The target is a bacterial ParE-like toxin domain-containing protein.

Target sequence: MKHFTSPEFWKLYRTLPHSVKDLADKNFSLLKNNPRHPSLHMKKAGRYWSVRVGLHYRAVAVEVLSGLLWFWIGSHEDYNKLMG

Starting minibinder sequence: MEELELYDAEVYDENGNEIGIVIADEDMVEMHRKLPDGEWEMLKKVEVSSPEERNRVFRRLLKELIARLKKFSNVSYVIITYADGTTRRFEIEQ

Predicted starting complex, target first:
């Protein structure tokens, strides 16, 4: 499964605390190498997928023809509003 | 200096293979073991309501996981990842 990132994802990523960016980088490496690993806490809702990033953040992807397009990263509270 | 929030504890055998993990999320702590086929089995999930409880439960589940894994493997070390992204290695005594 291929993973893509959108310009909007990177715009949101740049607003994150440094510690959250570090955890996001670790988790995207894990996605590529071991996508079933429990630390990702990966979940599917319809055509959307999410992974945890630190204790208080989530990243979200949408299914595309060739894989997953990661288009959003933000606080868990904002994730609940987005998905809820 | 405040106590760092615990995020992951990866448990390794003597060959450097990951055999278990404790993970923390906002409102829960889980422990998992790696099965012989390479899949993961959740052994326990505990809901928590505060950062202090989350850290306490995390340490409790890590101790429990190590004890359970020792029945099947030579547990060698743990790598703990904290919420600030830093990591620390702890050797596990025989």
């Amino acid at each position: 499964m291929k993973h893509f990132t959108s310009p909007e994802f990177w715009k949101l990523y740049r607003t994150l605390p440094h510690s959250v960016k570090d955890l996001a980088d670790k988790n995207f490496s894990l996605l590529k190498n071991n996508p079933r690993h429990p630390s990702l806490h990966m979940k599917k809702a319809g055509r959307y997928w999410s992974v945890r990033v630190g204790l208080h953040y989530r990243a979200v992807a949408v299914e595309v023809l060739s894989g997953l397009l990661w288009f959003w990263i933000g606080s868990h509270e904002d994730y609940n509003k987005l998905m809820g | 200096m405040e106590e760092l929030e615990l995020y992951d504890a990866e448990v390794y055998d003597e060959n450097g293979n990951e055999i278990g993990i404790v993970i923390a999320d906002e409102d829960m702590v889980e422990m998992h073991r790696k099965l012989p086929d390479g899949e993961w089995e959740m052994l326990k999930k505990v809901e928590v309501s505060s950062p202090e409880e989350r850290n306490r439960v995390f340490r409790r589940l890590l101790k429990e996981l190590i004890a359970r894994l020792k029945k099947f493997s030579n547990v060698s070390y743990v790598i703990i990842t904290y919420a600030d992204g830093t990591t620390r290695r702890f050797e596990i005594e025989q």

All structures and effects on binding described here were computed, and none was measured in an experiment.

## Trial 1: A24W + E26S

A24W + E26S was predicted to diminish binding sharply relative to the starting design, which served as the initial baseline. In the binder's second strand, Trp24 kept alanine's backbone hydrogen bond to target Arg52 and added packing against target Leu55. In the following loop, Glu26 had hydrogen-bonded to target His76, which the shorter serine hardly reached. The binder also lost Asp8's hydrogen bond to target Ser39 and Met28's packing on target His41. Either the bulky ring or the shortened loop side chain could have been responsible, and neither was kept.

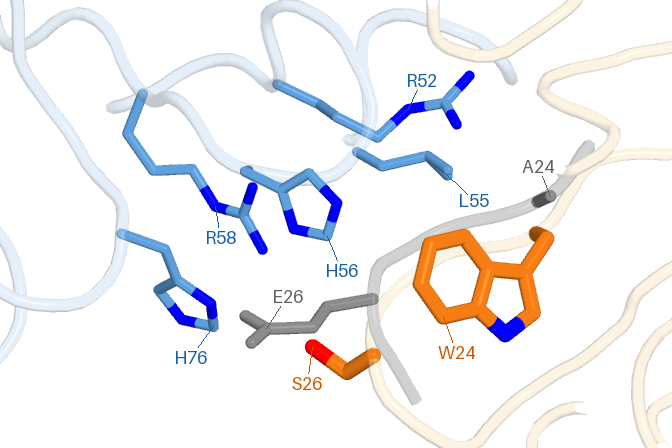
A24W + E26S near target Arg52, Leu55 and His76, with old side chains in gray, new ones in orange and target residues in blue. Each close-up shows one of several predicted models, with close polar atoms joined by dashes; some don't hold up in repeat predictions, and the text doesn't count them.

## Trial 2: I23T + E26L

I23T + E26L was predicted to boost binding and became the baseline. Binder Ile23, in the second strand, had lain against target Pro38, Ser39 and His41. Threonine still packed on Pro38 and His41, and its hydroxyl allowed hydrogen bonds to His41 and Arg52. Binder Leu26 traded glutamate's hydrogen bond for packing against target Leu55 and His76.

Both new side chains plausibly suited their surroundings, though their contributions could not be separated. The gain came despite the loss of hydrogen bonds from binder Asp25 and Glu30 to target His41, and from binder Thr81 to target Lys26.

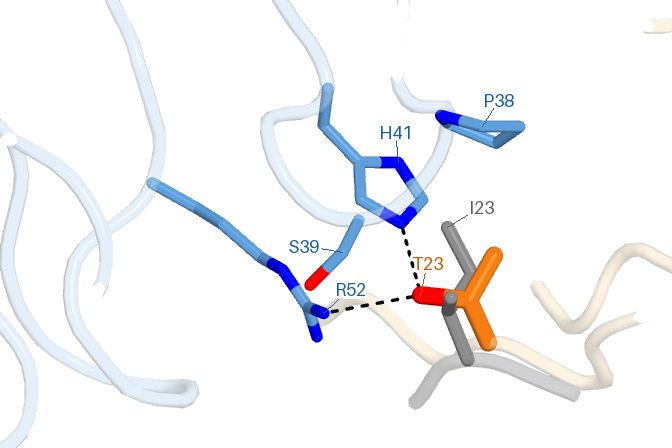
I23T beside target Pro38, Ser39, His41 and Arg52.

## Trial 3: T23H + A24Q

A steep drop in predicted binding followed T23H + A24Q. Binder His23 packed against target Pro38, His41 and Arg52 but made none of threonine's hydrogen bonds, and binder Tyr7 lost its hydrogen bond to Arg52. Its strand neighbor Gln24 merely preserved the backbone bond that alanine had made to the same arginine. Larger side chains may have disturbed this polar cluster, and the baseline stayed as it was.

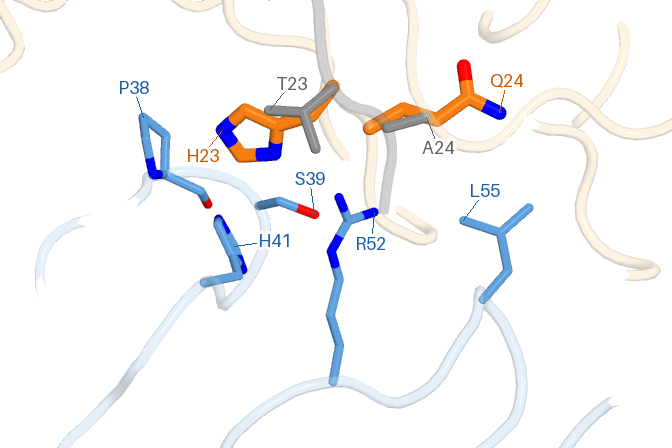
T23H + A24Q with target Pro38, His41 and Arg52.

## Trial 4: E18R + D84A

E18R + D84A, both in binder loops, was predicted to diminish binding greatly. Glu18 had packed against and hydrogen-bonded to target His37, whereas arginine only brushed His37 and Leu30. Ala84 gained a backbone hydrogen bond to target Ser19, which aspartate had scarcely contacted, while binder Thr23 stopped packing on target His41. Losing a good hydrogen-bond acceptor beside His37 was a plausible cause, although the edits were not tried separately. Both were dropped.

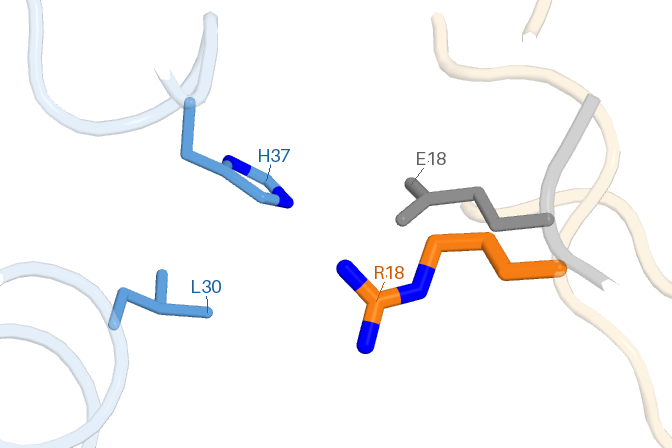
E18R near target Leu30 and His37.

## Trial 5: D25R + R54I

With D25R + R54I, predicted binding fell far below the baseline. Asp25, in the binder's second strand, had formed a salt bridge with target Arg58. Arginine packed on target His41, displacing or at least replacing binder Met28 there, but put a positive charge close to target Lys43 and Arg58. In the binder's helix, Ile54 lost only a marginal contact with target Leu55. Turning attraction into repulsion seemed the likelier problem, and the pair was discarded.

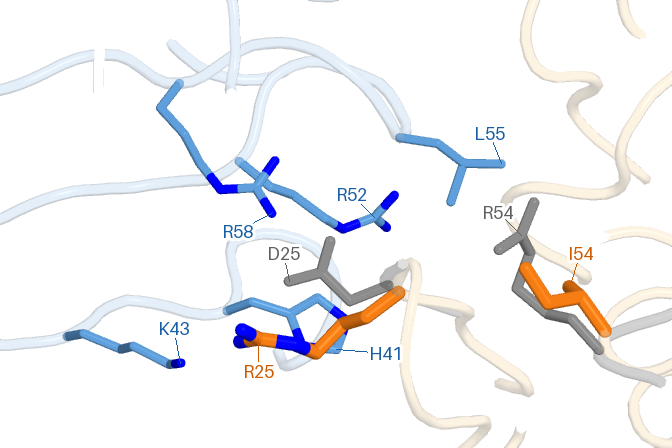
D25R + R54I with target His41, Lys43, Leu55 and Arg58.

## Trial 6: D8E + L26E

D8E + L26E was predicted to diminish binding and was not adopted. In the binder's first strand, Glu8 retained aspartate's links to target Ser39 and Arg52 and reached target Lys26 for another salt bridge. Binder Glu26 hydrogen-bonded to and packed on target His56 and His76, but gave up leucine's contact with Leu55.

Elsewhere, binder Asp25 gained contact with target His41 and binder Arg54 with Leu55, while Thr23 lost its packing on target Pro38 and its hydrogen bond to Arg52. The new polar contacts, which carry a cost in shedding water, may not have repaid those losses.

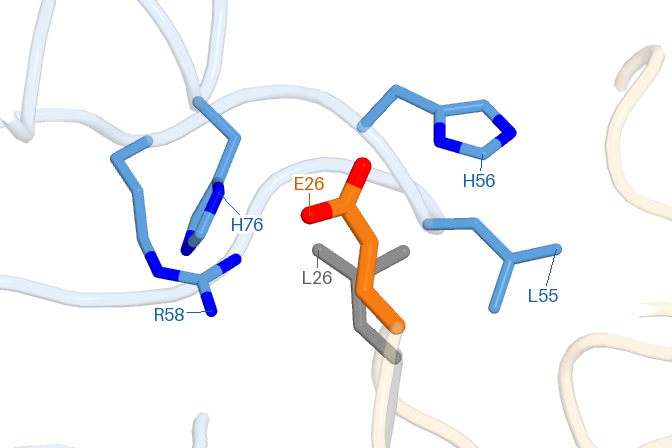
L26E among target Leu55, His56, Arg58 and His76.

## Trial 7: S73K

S73K left predicted binding essentially unchanged. Neither serine nor lysine in this binder loop made steady contact with the target, so the added charge had no evident partner. Ser73 stayed.

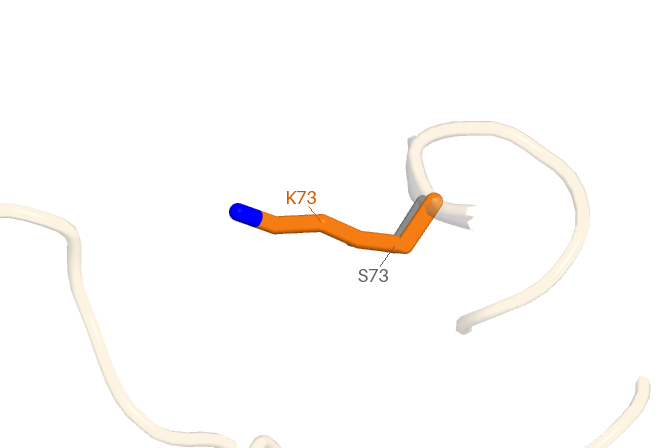
S73K, with no target residue close enough to be drawn.

## Trial 8: T23L + R54I

T23L + R54I diminished binding in the prediction. Binder Leu23 packed on target Pro38, His41 and Arg52 but had no hydroxyl to maintain threonine's hydrogen bonds, and Ile54 again made no lasting contact. Binder Tyr7 switched a hydrogen bond from target Arg52 to Asn27, while binder Glu5 and Asp25 gained contacts with target His56 and His41, respectively. Together with trial 3, this suggested that position 23 benefited from threonine's small size and hydrogen bonding. The baseline was retained.

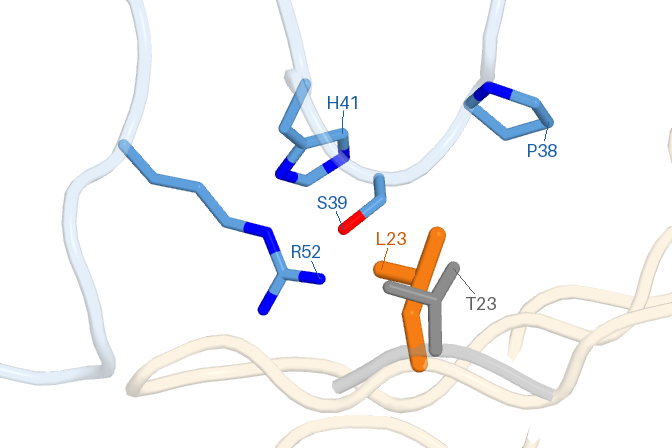
T23L beside target Pro38, Ser39, His41 and Arg52.

## Trial 9: Y7I + F90I

Predicted binding rose with Y7I + F90I, and both edits were carried forward. Tyr7, in the binder's first strand, had packed on target Arg52, Gly54 and Leu55 and hydrogen-bonded to Arg52 and the Gly54 backbone. Isoleucine packed on Arg52 and Leu55 and bonded to Arg52 through its own backbone. Position 90, in the last strand, had no steady target contact before or after.

Binder Ala24 gained a backbone hydrogen bond to target His41, and Asp25 packed against His41 and Arg52, although Asp8 lost its bond to target Ser39 and Ala83 its contact with Leu55. The smaller residue at position 7 may have let the second strand settle closer, but an indirect effect of F90I could not be excluded.

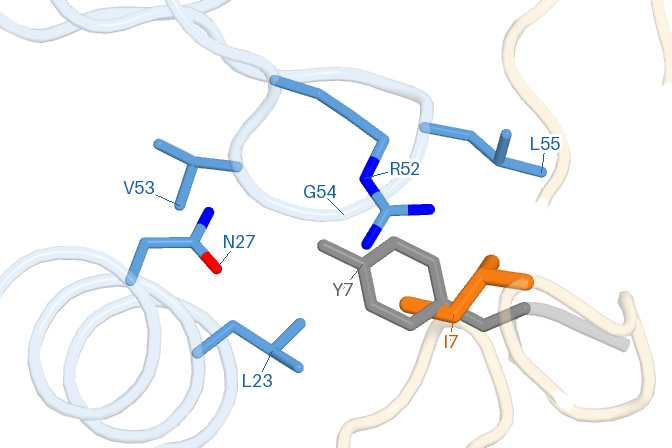
Y7I near target Leu23, Arg52, Gly54 and Leu55.

## Trial 10: E18N + L26M

E18N + L26M, a pair of binder loop edits, was predicted to diminish binding. The shorter, neutral Asn18 lost glutamate's hydrogen bond and barely reached target His37. Met26 still packed against target Leu55, but no longer against His76. Either loss could have accounted for the decline, and neither edit was kept.

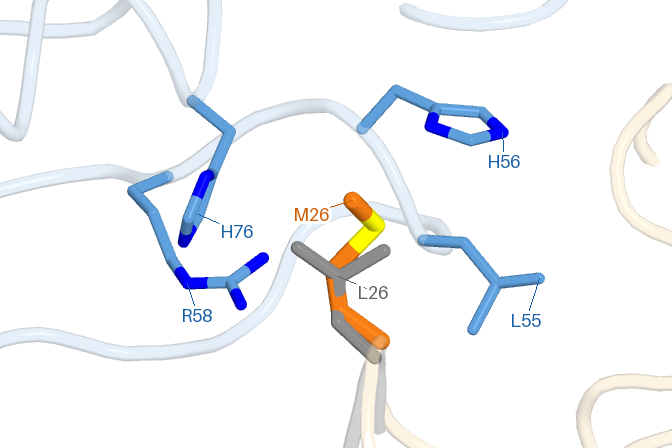
L26M with target Leu55, His56, Arg58 and His76.

## Trial 11: I7L + Y82V

I7L + Y82V made no clear difference to predicted binding. Binder Leu7 packed on target Arg52, Gly54 and Leu55, without isoleucine's backbone hydrogen bond. In the binder's fifth strand, Val82 gave up only tyrosine's faint contact with target Leu23. Position 7 appeared to accept either branched hydrophobic side chain, and the baseline stood.

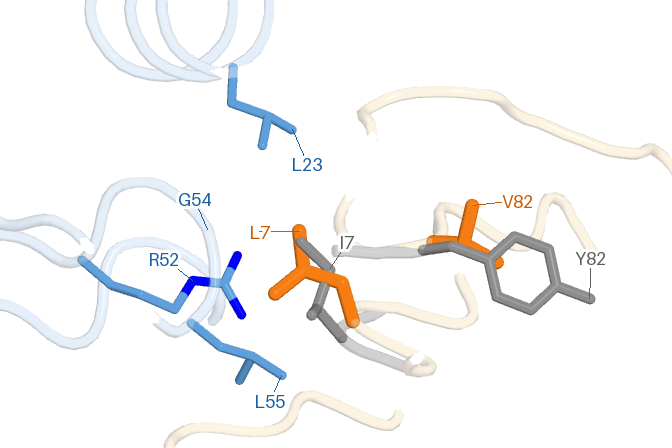
I7L + Y82V near target Leu23, Arg52, Gly54 and Leu55.

## Trial 12: H32Y

For H32Y, predicted binding held level. Histidine and tyrosine in the binder's third strand each packed on target Pro38, so the larger ring apparently offered nothing extra. His32 remained.

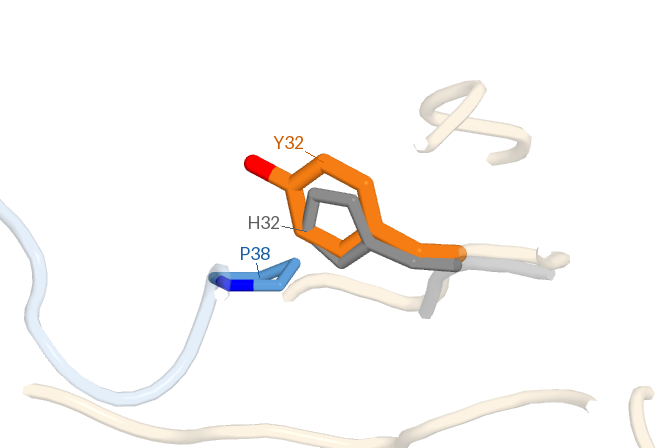
H32Y beside target Pro38.

## Trial 13: L26S + H32I

L26S + H32I was expected to diminish binding and was set aside. Binder Ile32 preserved the packing on target Pro38, but Ser26 only grazed target Leu55 and His76, which leucine had covered. Binder Ile7 also stopped packing on target Arg52. The contacts pointed toward serine being too small for this site, in keeping with trial 1, though it was never tested alone.

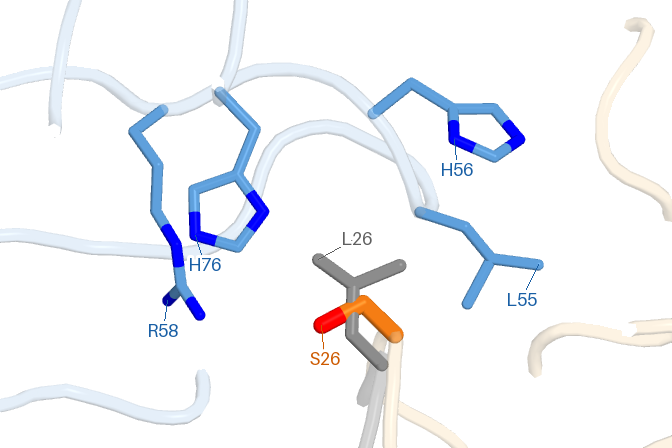
L26S near target Leu55, His56, Arg58 and His76.

## Trial 14: M31R

M31R neither boosted nor diminished predicted binding appreciably. Unlike its neighbor at position 32, this residue of the binder's third strand had no steady target contact with either side chain. The edit was not carried forward.

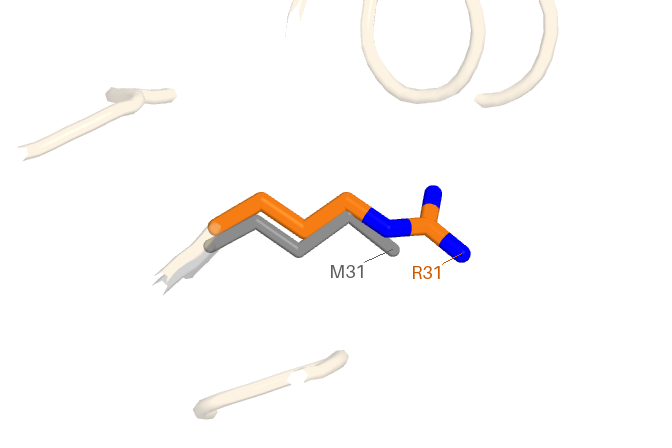
M31R, with no target residue near enough to be shown.

## Trial 15: G85S

G85S was predicted to boost binding and entered the baseline. Gly85, in the binder's last strand, had only skimmed target Leu23. Serine packed against Ser19 and Leu23 on a target helix and hydrogen-bonded to Asp22, while binder Ile7 also gained packing on Leu23. Because this edit was made alone, the gain belonged to it, probably through filling a small gap and offering the aspartate a hydrogen-bond donor.

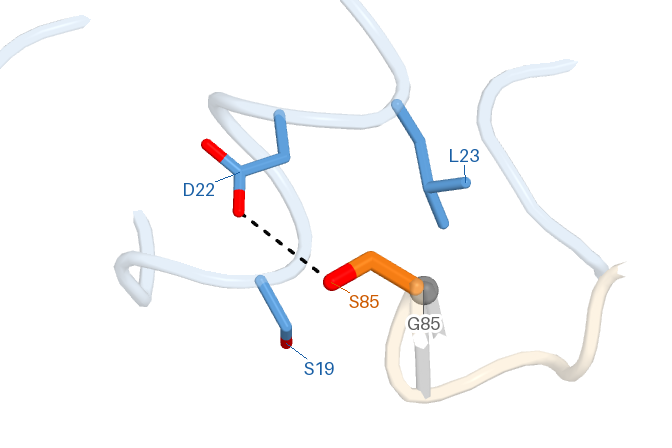
G85S against target Ser19, Asp22 and Leu23.

## Trial 16: E18Y

On its own, E18Y diminished predicted binding, so binder Glu18 stayed. Tyrosine packed on and hydrogen-bonded to target His37 just as glutamate had, so the contacts did not explain the decline. Since arginine and asparagine at this loop position had also appeared in poorer designs, glutamate's negative charge may have mattered.

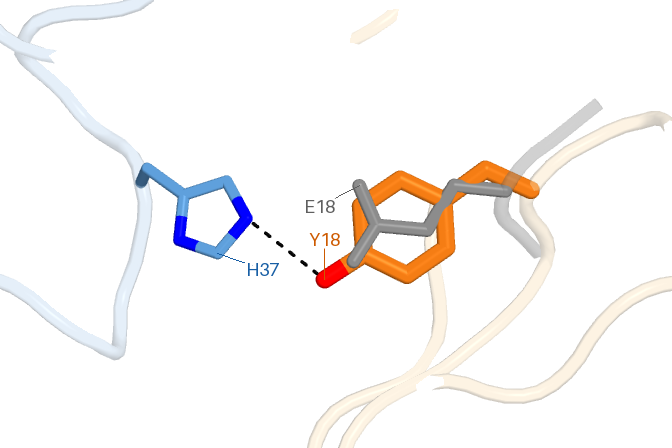
E18Y beside target His37.

## Trial 17: K63R

Predicted binding was about the same after K63R. The edit conserved a positive charge in the binder's helix, where neither side chain steadily touched the target. Lys63 was retained.

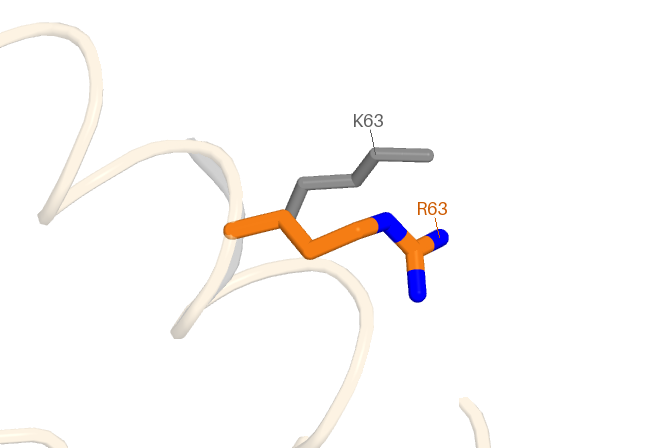
K63R, with no target residue within drawing range.

## The resulting design

The best design was the baseline from trial 15, carrying Y7I + I23T + E26L + G85S + F90I. It was predicted to bind far better than the starting design, with a confidently modelled interface.

Final sequence: MEELELIDAEVYDENGNEIGIVTADLDMVEMHRKLPDGEWEMLKKVEVSSPEERNRVFRRLLKELIARLKKFSNVSYVIITYADSTTRRIEIEQ

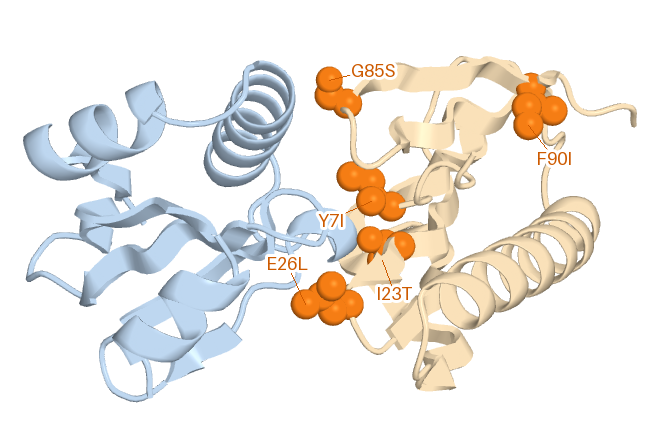
The whole final complex, with the target in pale blue, the binder in pale orange and side chains that differ from the start as orange spheres.

## What the predictions favored

At the center of the interface, the predictions favored a binder strand fitted closely against target His41 and Arg52, with a small hydrogen-bonding threonine at position 23 and alanine at 24 bonding through its backbone. Around target Leu55, they favored branched hydrophobic residues: isoleucine or leucine at binder position 7, and leucine at 26, where it also reached target His76. Most of these preferences were inferred from paired edits. The clearest isolated gain came from serine at binder position 85, facing target Ser19, Asp22 and Leu23.

Acidic binder residues complemented the target's basic surface, with Asp8 paired to Arg52, Glu10 to Lys26, Asp25 to Arg58 and Glu39 to Arg36. Glutamate was also preferred at binder position 18, beside target His37. Binder Ile21, His32 and Trp40 covered target Pro38, and tyrosine served about equally well at 32.

The predictions argued against larger side chains at binder positions 23 and 24, a positive charge at 25, and replacing Glu18 or Leu26 with any of the alternatives tried. Single edits away from the interface, at positions 31, 63 and 73, offered no predicted benefit.